# Interface mutations in a minibinder against a bacterial JAB domain-containing protein

A loop leucine offered a hydrophobic foothold among the many charged side chains of this site on the target, a bacterial JAB domain-containing protein. Variants of a 71-residue minibinder were each compared with the reference, meaning the best design up to that point. All structures and binding effects described here were computed, and none was measured.

Target sequence: MAVKSVVLNRTLAQQFVNEVKAQYPKKAFGFFLSNERSGAPTEYIIMKEDQKDNMMDKFYDYGNYYLDHKDAGFLTSPEETVRVEKYIRNSHLHKVGVFHSHQRHPAILAKVDVDLHPSPEVWHLLISLRTVEYPQIRIFSVDSAKRVGEVDIQYTS

Starting binder: MTEREYQMRELANEILIQFMVFKDTLPPEEAKAKLRKHVAILAKGYGATDKELADVMKSLPPDVPQDLYGN

Computed backbone of the complex, before any changes:
């Protein structure tokens, strides 16, 4: 079943926004984690490596597909993927959401983001830094047929 | 769904991401060699058995090469 709303603690959200803004213009991507598989997030992880930026010359050589999706596709090293998975397992946490940032585009999922979305059980957060002083945050669901819905955010203190 | 099934689904998603990026950015033989190396790292890190990895590979779209694991 698709997620319809997300409870998001205001202090956690502010920490997240501040950390994403602090690494601007570097793109940010990663995960939101919870003690419960369908629970409100209790922490987040911003992945530190971005191998797609290291391959920009190669993206250009193979055509405009990746220029059109530059903000949408994210790739970390397999070593970081494994380290993060081990941390999650050892901490008894669950991925409840994935996220990434847009530098110049609104908070709308690109086709490649929808195609690569991991499962209907996790939501997808976008943070748009098109207006860096006032980031736009939206959360989306992607069902098993790759249909996109918007998820309400319920901020708590 | 069991915790192990979630883990194997996540492994499948990571391999698909690697495939989609390498397929479009590298010559075919280089893409396959790099994908094979990354699949080995991911499968080991996830602790996938040979059967689990084979099932993961079968769950991916048909254009993903099926001979990416094993030495």
């Amino acid at each position: 079943m698709a997620v319809k709303s997300v409870v998001l603690n205001r202090t956690l959200a502010q920490q997240f926004v501040n950390e994403v803004k602090a690494q601007y213009p570097k793109k940010a991507f990663g995960f939101f984690l919870s003690n419960e598989r369908s629970g409100a997030p209790t922490e987040y992880i911003i992945m530190k490596e971005d191998q797609k930026d290291n391959m920009m010359d190669k993206f250009y050589d193979y055509g405009n597909y990746y220029l059109d999706h530059k903000d949408a596709g994210f790739l970390t090293s397999p070593e970081e993927t494994v380290r993060v998975e081990k941390y999650i397992r050892n901490s008894h946490l669950h991925k409840v959401g994935v996220f990434h940032s847009h530098q110049r585009h609104p908070a709308i999922l690109a086709k490649v983001d929808v195609d690569l979305h991991p499962s209907p059980e996790v939501w997808h957060l976008l943070i748009s830094l098109r207006t860096v002083e006032y980031p736009q945050i939206r959360i989306f669901s992607v069902d098993s047929a790759k249909r996109v819905g918007e998820v309400d955010i319920q901020y708590t203190s | 769904m069991t915790e192990r099934e979630y883990q194997m689904r996540e492994l499948a998603n990571e391999i698909l991401i690697q495939f989609m990026v390498f397929k479009d950015t590298l010559p075919p033989e280089e893409a396959k060699a790099k994908l094979r190396k990354h699949v080995a790292i991911l499968a080991k890190g996830y602790g996938a058995t040979d059967k689990e990895l084979a099932d993961v590979m079968k769950s991916l779209p048909p254009d993903v090469p099926q001979d990416l694991y094993g030495n």

In the starting model, that leucine, L75, lay against Q18, V21 and F22 of the binder's first helix. Earlier in the same helix, E3, R9 and E10 formed salt bridges with target R37, E121 and K95, respectively. The binder's second helix ran along a target helix bearing P78, T81, E85 and R89.

## Round 1: L42Q+Y46F

L42Q+Y46F made the modelled interaction much weaker. On binder helix 2, L42 had rested against target P78 and T81, while Y46 had touched E85 and made a backbone hydrogen bond to R89. The variant could not be placed reliably. A polar amide may have suited the proline surface poorly, but this round did not separate the mutations.

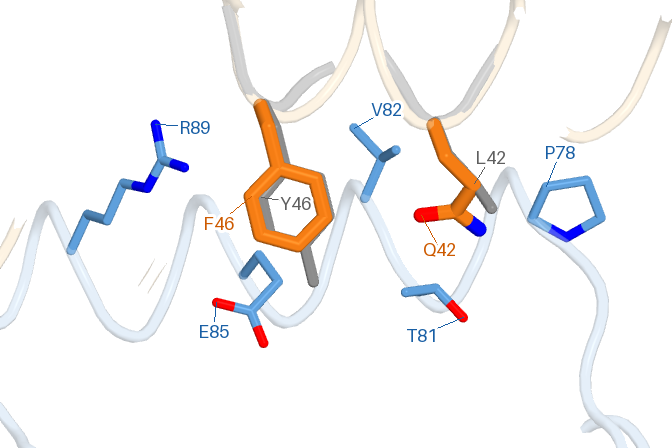
L42Q+Y46F is overlaid on the reference pose near target P78, T81, E85 and R89, with old side chains in gray, new ones in orange and target residues in blue. Here and below, any dashes link polar atoms that lie close in one sampled model; only those that persist from model to model count as bonds in the text.

## Round 2: L26S+L42F

With L26S+L42F, the predicted interaction weakened sharply, and no dependable binding mode emerged. Binder loop residue L26 had covered target M55, and L42 had met P78 and T81. Serine offers little nonpolar surface, and phenylalanine may have been too bulky for the space leucine filled; either could have caused the loss.

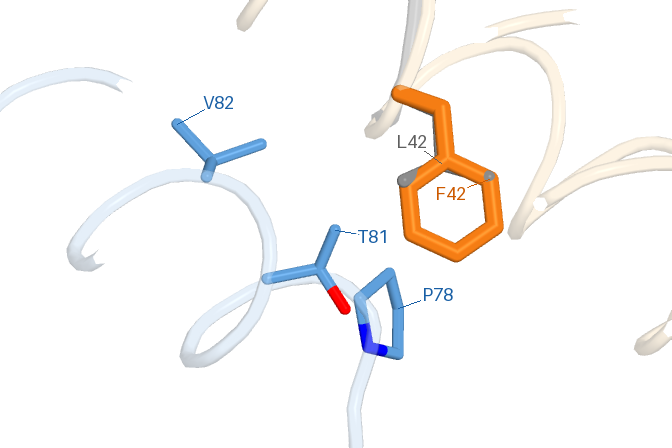
L42F is superimposed on the reference pose beside target P78, T81 and V82.

## Round 3: T25E+Y46E

T25E+Y46E also gave a far weaker modelled interaction. Binder T25, at the end of helix 1, had leaned on target F59 and Y66, and Y46 had lain against E85. The new arrangement was uncertain, but carboxylates would plausibly be unwelcome both beside those aromatic rings and next to an acidic residue.

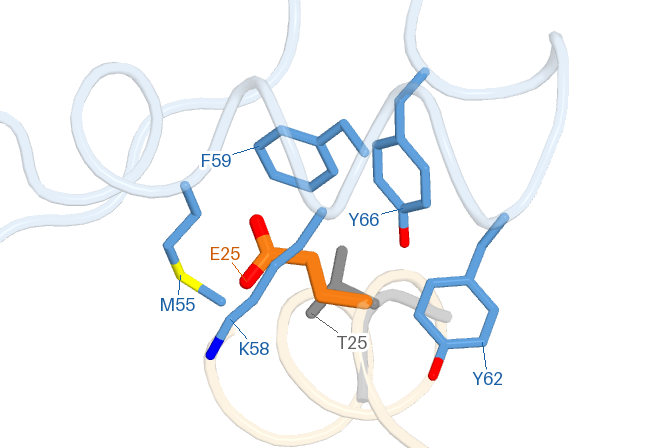
T25E is laid over the reference pose among target M55, F59, Y62 and Y66.

## Round 4: V21N+H38Q

The computed interaction became weaker with V21N+H38Q, so the starting design remained the reference. Binder V21 had contacted target L75, and H38 on helix 2 had contacted P78. No trustworthy pose was obtained. Replacing a nonpolar side chain and a ring with amides may have loosened the packing of either helix.

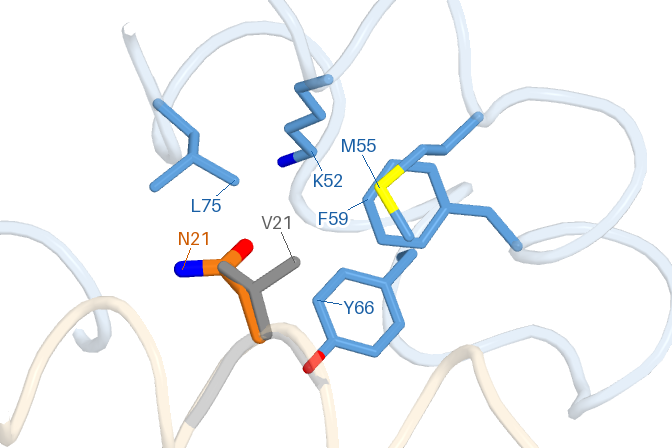
V21N is mapped onto the reference pose near target M55, F59, Y66 and L75.

## Round 5: N13H+Q18R

N13H+Q18R made the modelled interaction much stronger, and the variant became the reference. On binder helix 1, N13 had touched target P118 and hydrogen-bonded to its backbone. H13 still touched P118, but bonded to the backbone of L116 and also lay against that residue. R18 kept the contact that Q18 had made with target L75 and added hydrogen bonds to T81 and the T76 backbone.

Arginine's long stem and donor-rich tip probably suited this mix of nonpolar and polar groups, although neither mutation was tried alone. The gain came even though binder T25 lost contact with target Y66.

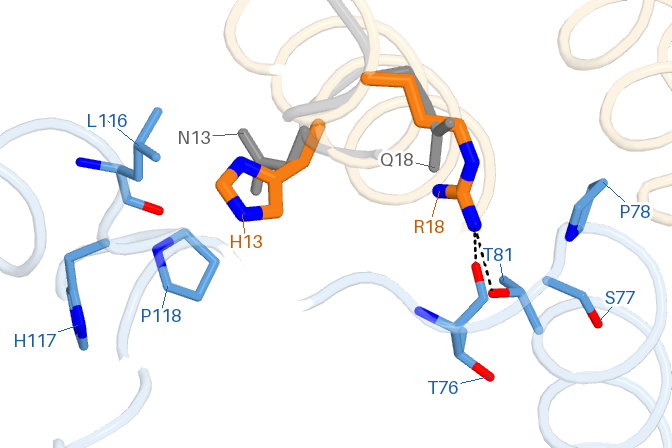
N13H+Q18R is shown with target T76, S77, T81, L116 and P118.

## Round 6: M20L+D24Y

M20L+D24Y weakened the predicted interaction. Late in binder helix 1, M20 had sat against target L116 and D24 against Y66. L20 only grazed L116, while Y24 merely brushed F59 and Y62. Poorer fit at either position could account for the result, as the larger ring found no firm partner.

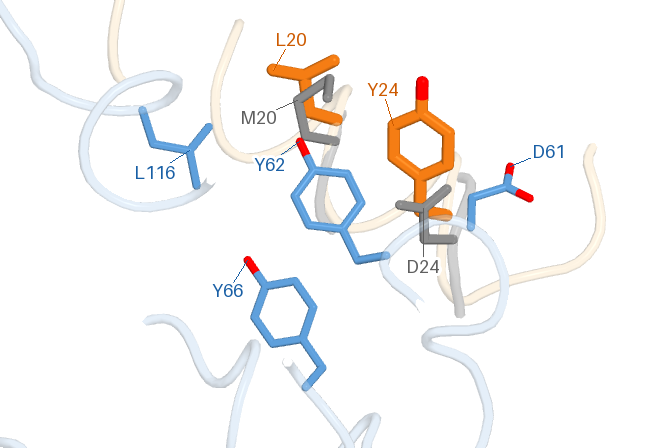
M20L+D24Y appears alongside target Y62, Y66 and L116.

## Round 7: R36Q

R36Q left the modelled interaction essentially unchanged and was not kept. Neither side chain at this helix 2 position made lasting contact with the target. Binder H13 stopped resting on target L116, which suggested that this particular packing contributed little.

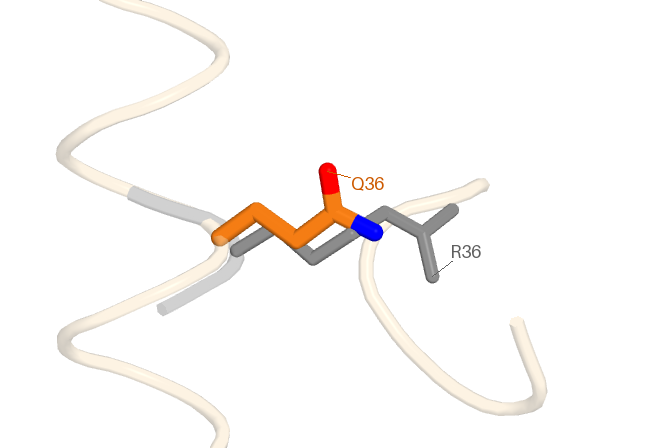
R36Q is shown with no target residue near enough to be drawn.

## Round 8: E10K+F22Q

A weaker computed interaction followed E10K+F22Q. Binder E10 had paired with target K95 while sitting near the like-charged E85, and K10 formed a salt bridge with E85 instead. F22 had spanned target M55 and L75, whereas Q22 reached only M55. Losing either the K95 pairing or the L75 cover may have outweighed the gains, which included binder M20 meeting target D115 and binder P27 meeting Y62.

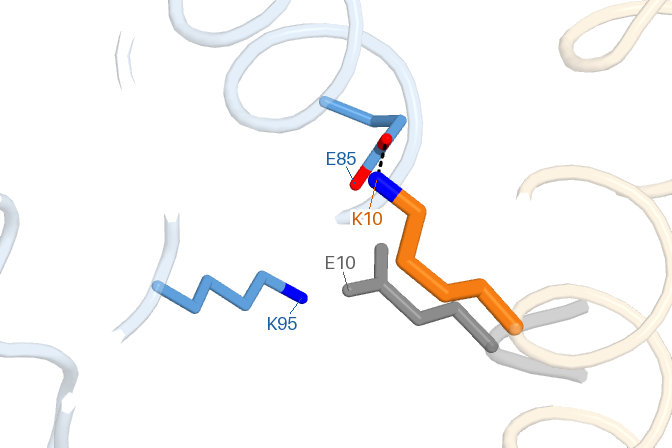
E10K is pictured with target E85 and K95.

## Round 9: E3F

E3F greatly weakened the modelled interaction. Near the start of binder helix 1, E3 had formed a salt bridge with target R37; F3 lay against R89 instead. Binder Y6 and Q7 also lost their contacts with R37 and R89, respectively. The charge pair therefore seemed to anchor this end of the helix in a way that an aromatic ring could not.

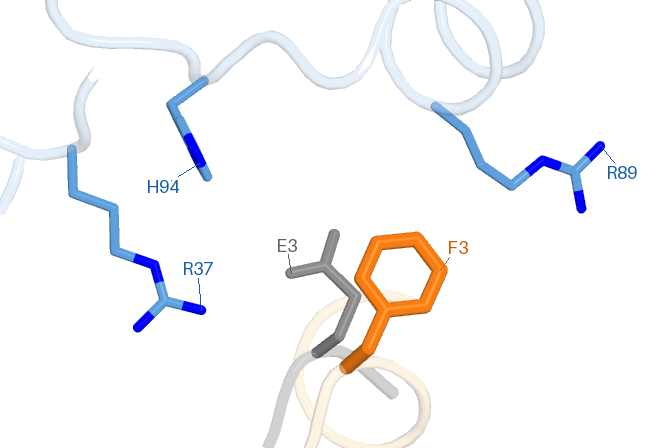
E3F is displayed near target R37, R89 and H94.

## Round 10: E3A+E10I

For E3A+E10I, the predicted interaction was far weaker. Binder A3 had no stable partner and I10 only skimmed target E85 and K95, so the salt bridges to R37 and K95 were gone. Binder Y6 also came away from R37. These basic target residues appeared to prefer acidic partners, though each mutation's share was unresolved.

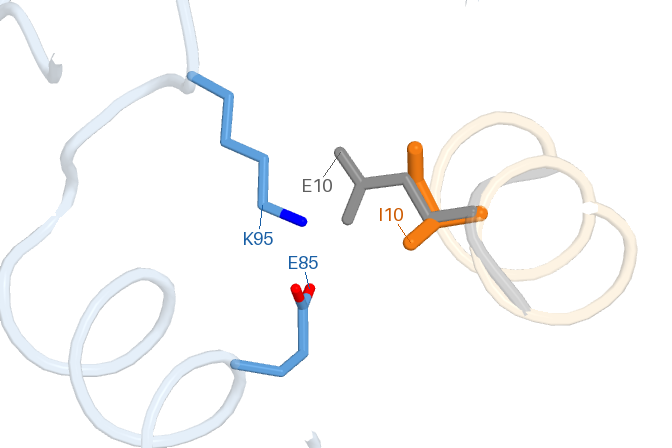
E10I is seen beside target E85 and K95.

## Round 11: Y6R

Y6R made no appreciable difference to the modelled interaction, and the reference stood. Like the tyrosine, R6 on binder helix 1 lay along target R37, now bringing positive charges together. Arginines can stack despite their charge, which may explain the tolerance.

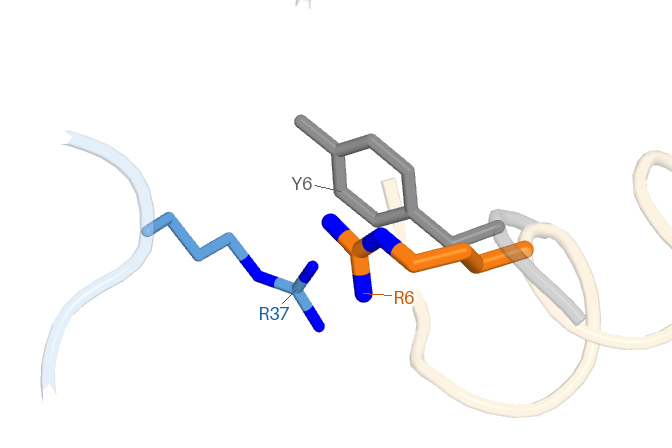
Y6R is shown next to target R37.

## Round 12: Y6R+D24N

The computed interaction held about level with Y6R+D24N, which was not carried forward. Binder R6 again adjoined target R37 and this time paired with E121, while binder R9 lost its own bridge to E121. One salt bridge may simply have replaced the other. N24 gave up the aspartate's contact with target Y66 and scarcely reached Y62, at no evident net cost.

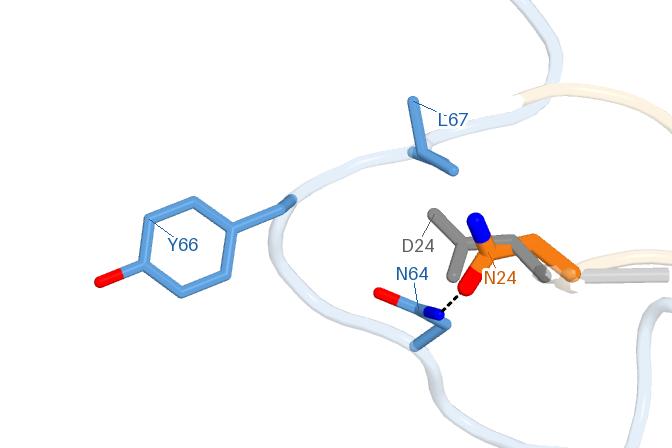
D24N appears with target N64, Y66 and L67.

## Round 13: F22D

F22D produced a much weaker modelled interaction, with no reliable placement of the binder. Its F22 ring had bridged target M55 and L75. Aspartate is short, charged and costly to remove from water, so it was probably a poor match for this hydrophobic patch. The loss with glutamine in round 8 was consistent with that reading.

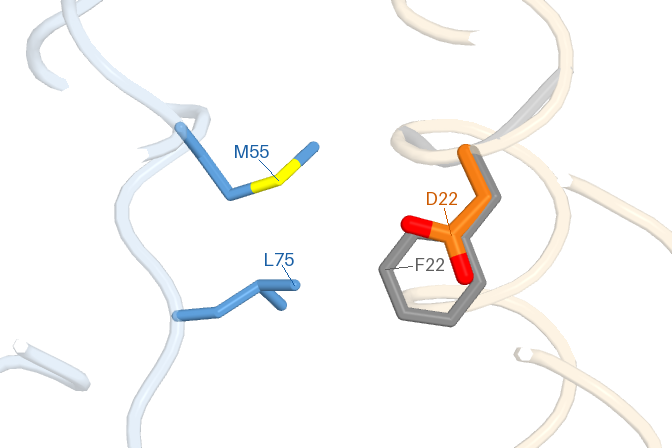
F22D is overlaid on the reference pose by target M55 and L75.

## Round 14: R18H+H38F

R18H+H38F weakened the predicted interaction severely and left the pose uncertain. Binder R18 had engaged target L75, T76 and T81, and H38 had rested on P78. Histidine likely lacked the reach to preserve arginine's hydrogen bonds, but the larger ring at position 38 could also have contributed.

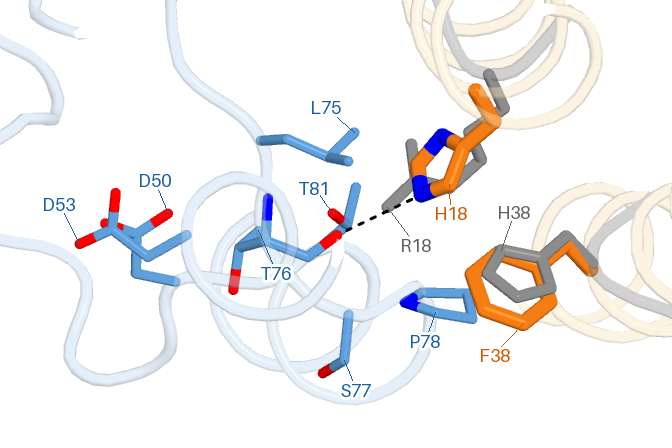
R18H+H38F is shown among target L75, T76, S77, P78 and T81.

## Round 15: E3Y+R18V

With E3Y+R18V, the modelled interaction was again much weaker. The binder lost both the carboxylate that had paired with target R37 and the guanidinium group suited to bonding with T76 and T81. Either loss was a plausible cause, and the model was too uncertain to reveal any replacement contacts.

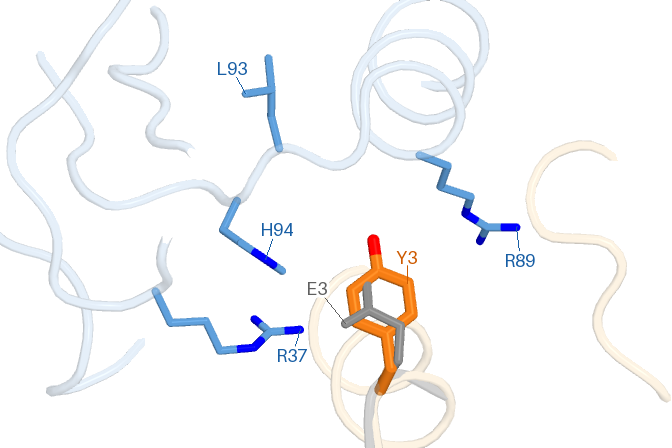
E3Y is superimposed on the reference pose near target R37, R89 and H94.

## Round 16: Y6T+Y46A

Y6T+Y46A led to a weaker computed interaction. Binder T6 hardly reached target R37, and A46 kept none of the tyrosine's contacts with E85 and R89. The binder shifted, breaking its E3 bridge to target R37 and bringing its E14 near the like-charged E85. One or both large side chains may have helped to hold it in register.

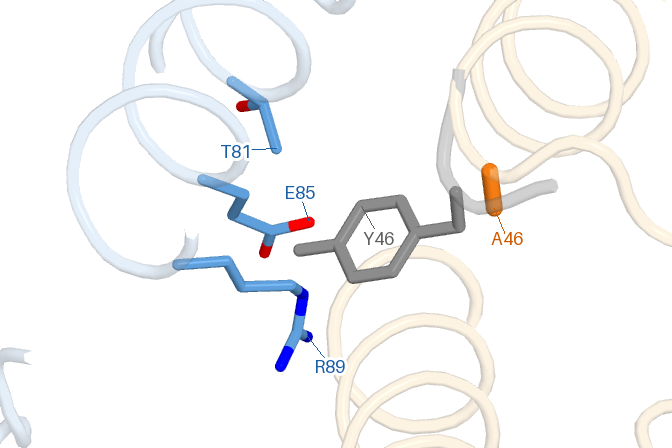
Y46A is pictured with target T81, E85 and R89.

## Round 17: Y46F

Y46F strengthened the modelled interaction and was carried into the reference. Binder F46 retained the contact with target E85 and the backbone hydrogen bond to R89, and also settled against T81. Binder E10 no longer crowded E85, although H13 lost its packing on target L116. Removing the hydroxyl may have let the ring seat better. This result also pointed to L42Q as the likely liability in round 1.

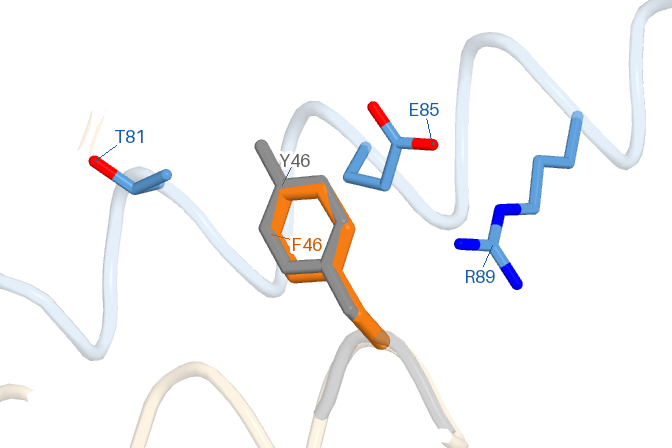
Y46F is pictured with target T81, E85 and R89.

## Round 18: M20V

After M20V, the predicted interaction was about as strong as before, and the reference was retained. Binder V20 touched target L116, as methionine had. Binder K23 gained a backbone hydrogen bond to target Y65 and binder D24 met H69, while binder I17 lost contact with L75 and L116. These changes may have offset one another.

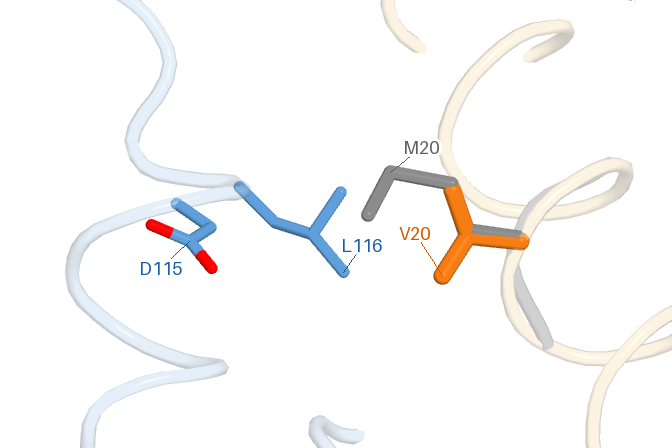
M20V is displayed beside target D115 and L116.

## The resulting design and the target's preferences

The best design overall carried N13H+Q18R+Y46F, and its modelled interaction was much stronger than that of the starting binder.

Final binder: MTEREYQMRELAHEILIRFMVFKDTLPPEEAKAKLRKHVAILAKGFGATDKELADVMKSLPPDVPQDLYGN

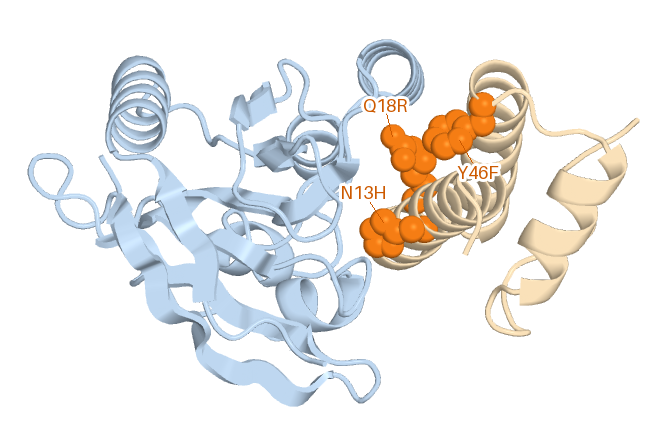
The whole final complex shows the target in pale blue, the binder in pale orange and the side chains of N13H+Q18R+Y46F as orange spheres.

The predictions favored nonpolar cover for target L75, M55 and L116, supplied by binder I17, M20, V21, F22 and L26. Beside that cover, they favored histidine at binder position 13 together with arginine at 18. In the final model, H13 hydrogen-bonded to the target's L116 backbone, and R18 to T81 and the backbone of T76 and S77. On helix 2, the preferred arrangement placed H38, I41 and L42 around target P78, with phenylalanine at position 46 against T81 and E85. Acidic side chains at binder position 3 and, less certainly, position 10 matched target R37 and K95.

Y6R, M20V and R36Q were each tolerated without predicted benefit. The clearest changes to avoid were replacing the acid at binder position 3 with a hydrophobic ring and placing an acid at 22. Paired mutations also argued, more tentatively, against shortening R18, replacing L42 with a polar or bulkier residue, and removing the ring at position 46.